# Recognition of a charged toxin surface by an antibody Fv

The site on this RelE/ParE family toxin, from a type II toxin-antitoxin system of Actinomycetes, posed a problem of mixed chemistry. Arginines and lysines lay among glutamates, beside a loop bearing proline and leucine. A binder covering such a surface must compensate for the water it strips from charged groups while also fitting the nonpolar parts.

Target sequence: MDRWLKELSPAKRELVASFVAETVEVRGPMLLETPLLKSLGSGLSELRIRGRLPGVGQEALLRVFVHFHGSRQVLILGGYDKGRDPSKRRQQREIATARGRLREFRQH

Starting Fv: VH: QITLKESGPTLVKPTQTLTLTCTVSGFSLTSHYVNWIRQPPGKALEWLGVILDRGATEYNAAFMSRLTITKDNSKNQVVLTMNNMDPVDTATYYCARIDSDEYDWALDYWGQGTLVTVSS VL: DIQMTQSPSSLSASVGDRVTITCKASQDIKGWLAWYQQKPGKAPKLLIYDAKKLFTGVPDRFSGSGYGTDFTFTISSLQPEDIATYFCQQYYDLPLTFGQGTKLEIK

In silico complex, binder last:
């Protein structure tokens, strides 16, 4: 789902793209049950992405929700910056949104 | 109040199987992870493995042929089983908690530890 | 495996001194680093997570800094109750690995 990606700042979007290319596409589902990828059940997983943002001097702490579809596809279903909003309420809202997007994907 | 407590034998003979139980309170095993870590006398801590909230396990490759971690969510117990004990396995054994949502894989609360001596 | 190397291995300082301990990772671990305090015969206690964030209830004389491979732990004004061994832990990848520790003594 690229809607959430389009809402990110350019710096955060590049951070996600770089992590996906360098880590997720290399290691795939072998990241499950490691510090970088948490399983949320029912095919939903949470990536933990960190990086320094150019010109800001602070670090992004991104939680990115993904689904591994088959052996070759990683669907990006949403996310948030935990460094800006660490609340459990925000986390649960974003998980619920990602679950809805996964249900929509599976119906087609 | 979050607590973890290790229990089990303190003396084990070489080749025997060690079984340790971590009893937890103040949190649920269905939402938090529990690790086993050991510290040989005078040496660095060694991570043995973890059992996750959903029951999946990961083991340190150096020990994985001898380790099993299981849990009973309703009894608040996590069990370490380690086969074929050797004197080099003498260490203090700890269980420790991960709150993956709040602190990622930092180990936020630890048990007091139990010294296990392996000797004839 | 990611190796964590601490220095110094032991340190003696006076009450009120600024104490600095370093930890180096064998590869880039971003900011996935924790610092622990362990008093003799006791379980470790978490002090710092995410390289620089104080764990709940930890006095603000403790601090951490660094990113990537080089990390620093600081006690701004040493207190008598700070006698302990301090060690770092990475949580970027498995296995979780720990520094060998720095034993801190009061003169």
């Amino acid at each position: 789902m690229d809607r959430w990606l389009k809402e990110l700042s350019p710096a955060k979007r590049e951070l996600v793209a770089s992590f996906v290319a360098e880590t997720v596409e290399v290691r795939g589902p072998m990241l499950l049950e490691t510090p970088l990828l948490k399983s949320l059940g029912s095919g939903l997983s949470e990536l933990r992405i960190r990086g320094r943002l150019p010109g800001v001097g602070q670090e992004a702490l991104l939680r990115v929700f993904v689904h591994f579809h088959g052996s070759r596809q990683v669907l990006i279903l949403g996310g948030y910056d935990k460094g800006r909003d660490p609340s459990k309420r925000r986390q649960q809202r974003e998980i619920a949104t990602a679950r809805g997007r996964l249900r929509e994907f599976r119906q087609h | 109040q979050i607590t973890l407590k290790e229990s089990g034998p303190t003396l084990v003979k070489p080749t025997q199987t060690l079984t340790l139980t971590c009893t937890v309170s103040g949190f649920s095993l269905t939402s938090h992870y529990v690790n086993w870590i050991r510290q040989p006398p005078g040496k660095a801590l060694e991570w043995l493995g973890v059992i996750l909230d959903r029951g999946a396990t990961e083991y340190n490759a150096a020990f994985m042929s001898r380790l099993t971690i299981t849990k009973d969510n309703s009894k608040n117990q996590v069990v370490l089983t380690m086969n074929n004990m050797d004197p080099v396995d003498t260490a203090t054994y700890y269980c420790a908690r991960i709150d993956s949502d709040e602190y990622d894989w930092a180990l936020d609360y630890w048990g007091q530890g139990t010294l296990v001596t392996v000797s004839s | 495996d990611i190796q964590m190397t601490q220095s110094p291995s032991s340190l003696s300082a006076s009450v009120g001194d600024r104490v600095t301990i370093t930890c180096k990772a064998s590869q880039d671990i971003k900011g996935w680093l924790a610092w622990y305090q362990q008093k003799p015969g006791k379980a470790p206690k978490l002090l710092i997570y995410d390289a620089k964030k104080l764990f709940t209830g930890v006095p603000d004389r403790f601090s951490g800094s660094g990113y990537g491979t080089d990390f620093t732990f600081t006690i701004s004004s040493l207190q008598p109750e700070d006698i302990a061994t301090y060690f770092c832990q990475q949580y970027y990848d498995l296995p979780l690995t720990f520094g060998q520790g720095t034993k801190l003594e009061i003169k």

All structures and changes in binding were computed, and none was measured. Binder residues are marked heavy or light, and unmarked residues belong to the target. Numbering is sequential along each chain. Each design was made from, and compared with, the best one so far, called the reference.

## 1. Light Y91D

Light Y91D gave a large predicted loss. The tyrosine, in CDR-L3, had only grazed P35, yet the aspartate variant could not be placed confidently on the target. So small a contact hardly explained the loss, which may instead have reflected the cost of a charge at this position.

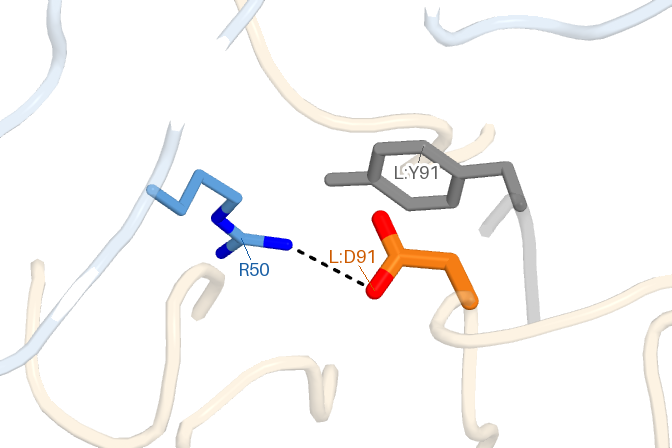
Light Y91D near R50, with the old side chain gray, the new one orange and the target's residues blue. Only one of the repeated predictions is pictured each time, with dashes for its possible hydrogen bonds; some don't hold up in repeat predictions, and the text doesn't count them.

## 2. Light Y91R

Light Y91R scored below the reference. Again the glancing contact with P35 gave way to an uncertain binding mode. Losses with both an acid and a base suggested that the position tolerated neither sign of charge.

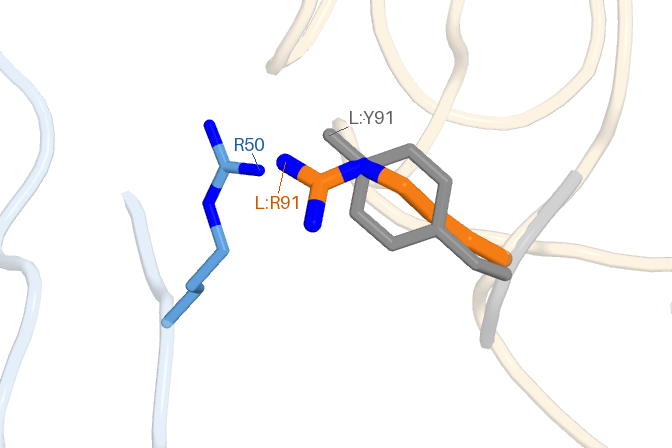
Light Y91R laid onto the reference pose, with R50.

## 3. Heavy D104W

With heavy D104W, the modelled interaction became much weaker. This CDR-H3 aspartate had formed salt bridges with R48 and R63, and its replacement yielded no reliable complex. A bulky, neutral indole probably could not stand in for a carboxylate among arginines.

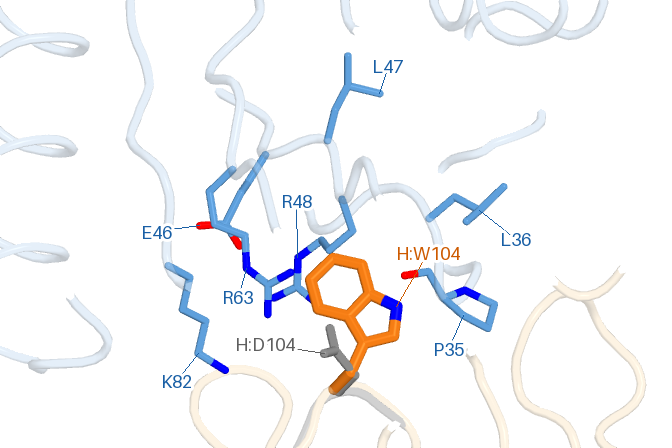
Heavy D104W superimposed on the reference pose, among target residues including E46, R48, R63 and K82.

## 4. Heavy W105K

Heavy W105K scored far below the reference. The CDR-H3 tryptophan had rested against E33, T34 and P35, whereas the lysine variant had no dependable placement. Aromatic faces pack well against proline, and a flexible, charged chain presumably offered this loop too little surface.

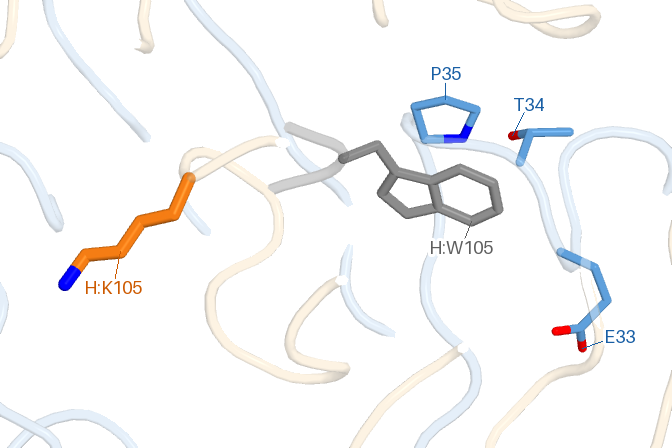
Heavy W105K laid onto the reference pose beside E33, T34 and P35.

## 5. Heavy L52A

Heavy L52A produced a large predicted gain and became the reference. Both leucine and alanine at this CDR-H2 position lay against E33. With alanine, however, heavy Y33 also packed against that glutamate and hydrogen-bonded to it. The smaller side chain seemed to make room for a polar partner. This apparently outweighed the approach of the acidic heavy D53 to E33 and the lost contact between light L94 and T34.

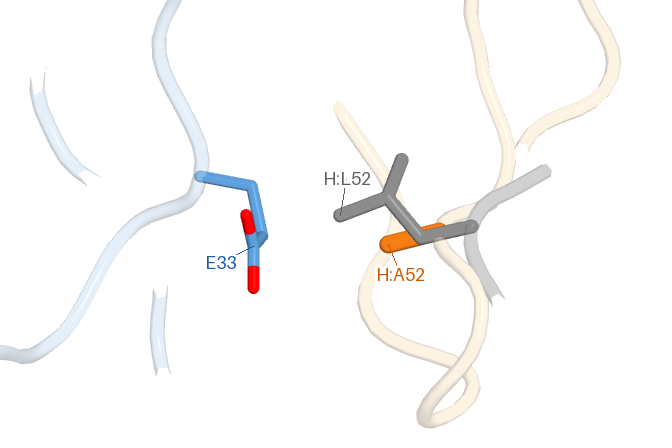
Heavy L52A beside E33.

## 6. Heavy W105Q

A large predicted loss followed heavy W105Q. With the tryptophan that had covered E33, T34 and P35 removed, the complex could not be modelled with confidence. Because glutamine is neutral, the missing ring offered a better common explanation for this and the lysine result than charge did.

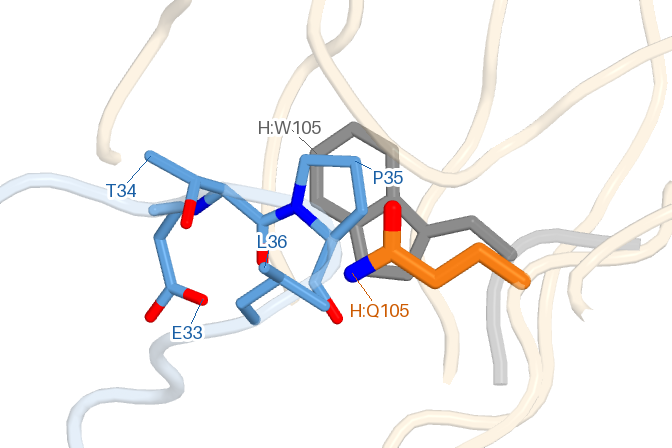
Heavy W105Q superimposed on the reference pose, with E33, T34, P35 and L36.

## 7. Heavy E58F and light G31D

Together, heavy E58F and light G31D weakened the modelled interaction. The phenylalanine kept the glutamate's contact with E33 but not with L32, and heavy Y33 and heavy A52 both disengaged from E33. In CDR-L1, the new aspartate replaced a backbone hydrogen bond to R50 with packing and a salt bridge, but came near the like charge of E59.

Further salt bridges joined heavy D104 to R50 and light K52 to E59. The disruption around E33 may have cost more than these returned, although neither mutation was tested alone.

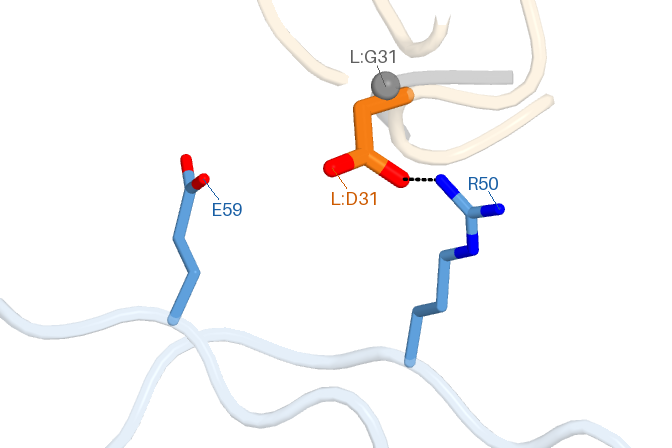
Light G31D with R50 and E59.

## 8. Heavy D53G

Heavy D53G scored below the reference. The CDR-H2 aspartate had sat near the negative E33, while glycine made no persistent target contact. Elsewhere, light D50 gained a backbone hydrogen bond with R50, and light Y67 lost its hydrogen bond to E59. These contacts did not clearly explain the result, though glycine may have loosened the loop.

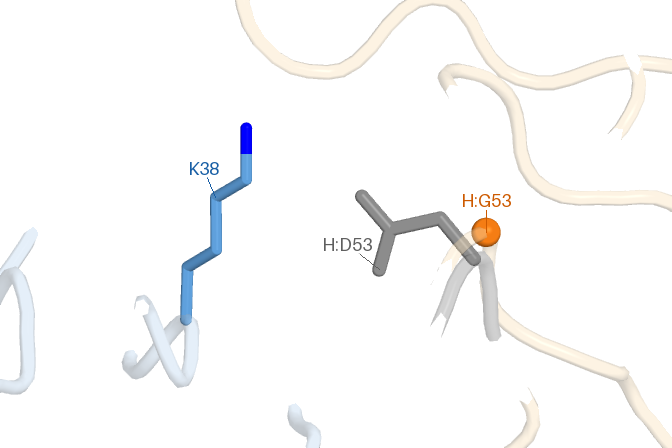
Heavy D53G near K38.

## 9. Heavy S100W and heavy W105I

Pairing heavy S100W with heavy W105I brought a predicted loss. The new tryptophan reached P35 and preserved the backbone hydrogen bond to R48, but gave up the serine's side-chain bond. Isoleucine made no lasting contact with the target, and the salt bridge from heavy D101 to K38 disappeared. A ring supplied from elsewhere in CDR-H3 apparently did not fully replace the original.

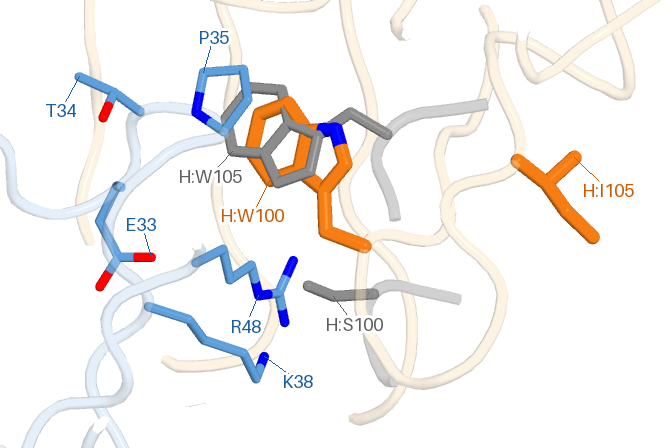
Heavy S100W and heavy W105I with E33, T34, P35, K38 and R48.

## 10. Light W32S

Light W32S strengthened the modelled interaction and was carried forward. The CDR-L1 tryptophan had lain across L36, R48 and R50, whereas serine hydrogen-bonded to R50. Heavy D104 moved its salt bridge from R48 to R50, and heavy S100 turned its side-chain hydrogen bond from R48 to K38. A small hydroxyl-bearing residue plausibly let polar partners gather around R50, suiting the arginine better than aromatic cover.

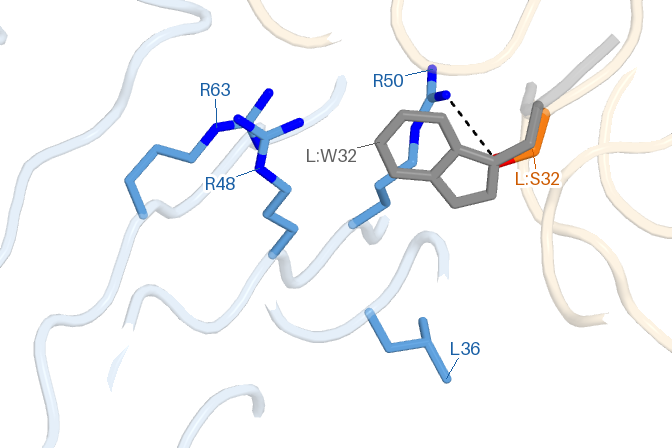
Light W32S among L36, R48, R50 and R63.

## 11. Light Y91I

Light Y91I scored about level with the reference and was not retained. Tyrosine had brushed P35 and R50, and isoleucine brushed only P35. Set against the earlier aspartate and arginine variants, this suggested that uncharged, hydrophobic bulk sufficed here, even without a ring.

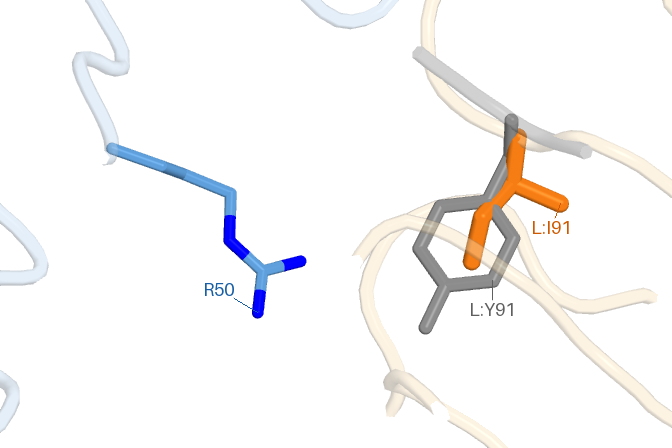
Light Y91I near R50.

## 12. Heavy E58Q and light L94I

Heavy E58Q with light L94I gave a predicted gain, and both entered the reference. Glutamine stayed against E33 and added a hydrogen bond to the backbone of L32. In CDR-L3, isoleucine kept the leucine's contact with T34 but not with P35. Heavy Y33 also gained packing with E33 and a hydrogen bond to K38.

An amide can donate hydrogen bonds and carries no charge to repel E33, which made the glutamine a plausible contributor. The separate effects of the two mutations remained unknown.

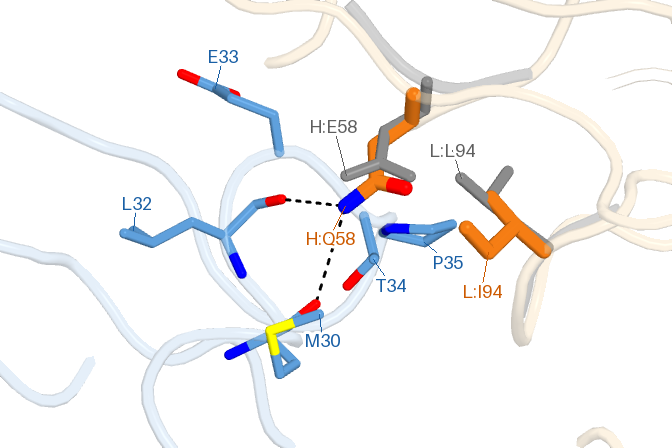
Heavy E58Q and light L94I with M30, L32, E33, T34 and P35.

## 13. Heavy D104Q and heavy W105N

The design carrying heavy D104Q and heavy W105N scored below the reference. Glutamine surrendered the salt bridge to R50 and only skimmed R63. Asparagine traded the tryptophan's packing along E33, T34 and P35 for a hydrogen bond to R48, while heavy E102 lost its salt bridge to K88. The amides seemed unable to make up for the combined removal of charge and aromatic surface.

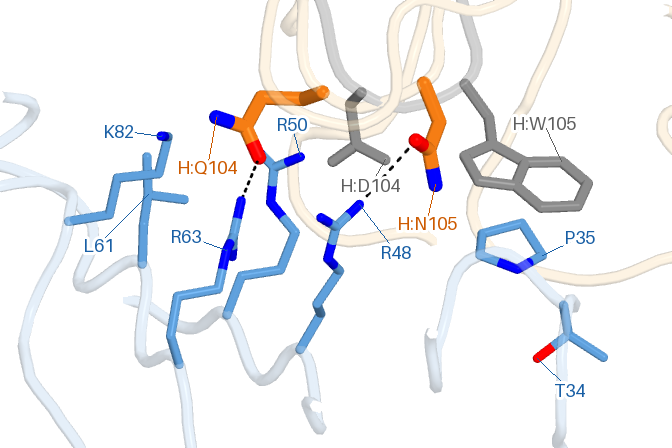
Heavy D104Q and heavy W105N among target residues including P35, R48, R50 and R63.

## 14. Heavy W105Y and light S32W

Heavy W105Y and light S32W made the modelled interaction much weaker. Tyrosine still met T34 and P35, but hydrogen-bonded to the E33 backbone instead of packing against that residue. The restored light-chain tryptophan again covered L36, R48 and R50, and heavy D104 left R50 for R48 and R63. Reversing design 10 probably contributed, so the loss could not be assigned to tyrosine alone.

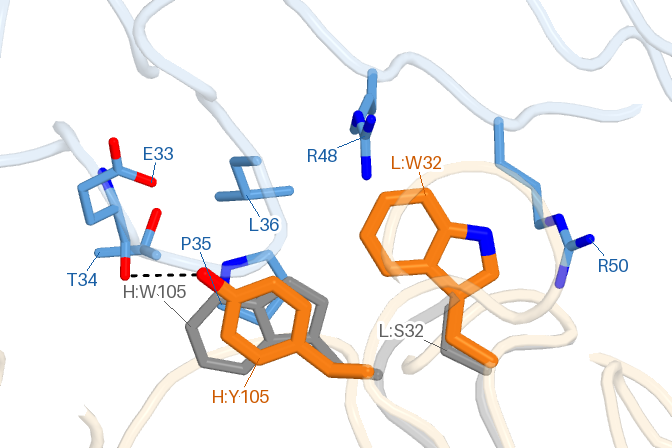
Heavy W105Y and light S32W with E33, T34, P35, L36, R48 and R50.

## 15. Light Y92D

Light Y92D left predicted binding essentially unchanged, and the reference stood. The CDR-L3 tyrosine had packed against L36, while aspartate made only marginal contact with P35 and L36. Heavy Q58 gained contact with T34. Either the tyrosine's packing mattered little, or this adjustment offset its removal.

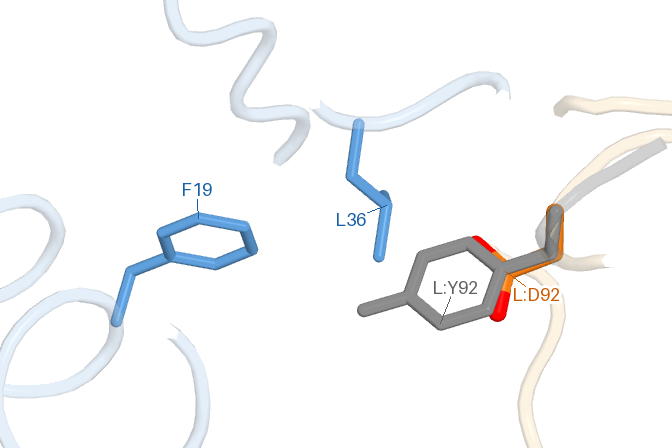
Light Y92D with F19 and L36.

## The resulting interface

The best design was design 12, which carried heavy L52A, heavy E58Q, light W32S and light L94I. It showed a large predicted gain over the start.

Final Fv: VH: QITLKESGPTLVKPTQTLTLTCTVSGFSLTSHYVNWIRQPPGKALEWLGVIADRGATQYNAAFMSRLTITKDNSKNQVVLTMNNMDPVDTATYYCARIDSDEYDWALDYWGQGTLVTVSS VL: DIQMTQSPSSLSASVGDRVTITCKASQDIKGSLAWYQQKPGKAPKLLIYDAKKLFTGVPDRFSGSGYGTDFTFTISSLQPEDIATYFCQQYYDIPLTFGQGTKLEIK

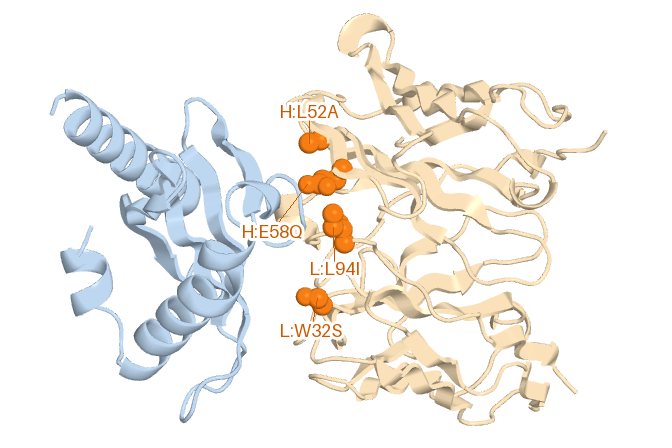
The final complex, with the target pale blue, the binder pale orange and side chains that differ from the start as orange spheres.

For the target's basic residues, the predictions favored an interface rich in carboxylates. Heavy D104 and light D50 paired with R50, heavy D101 with R48, heavy D53 with K38, heavy E102 with K88 and light D93 with R27. Of these, only heavy D104 and heavy D53 were mutated, each with a predicted loss.

For the loop from E33 to P35, they favored the broad ring of heavy W105, along with a small residue at heavy 52 that appeared to let heavy Y33 reach E33. They also preferred a small hydrogen-bonding residue at light 32 and, as a pair, an amide at heavy 58 with isoleucine at light 94. Light 91 accepted tyrosine or isoleucine, and light 92 tolerated aspartate.

The changes to avoid, on these predictions, were charge at light 91, glycine at heavy 53, bulk at heavy 52 or light 32, and removal of either the heavy D104 carboxylate or the heavy W105 indole.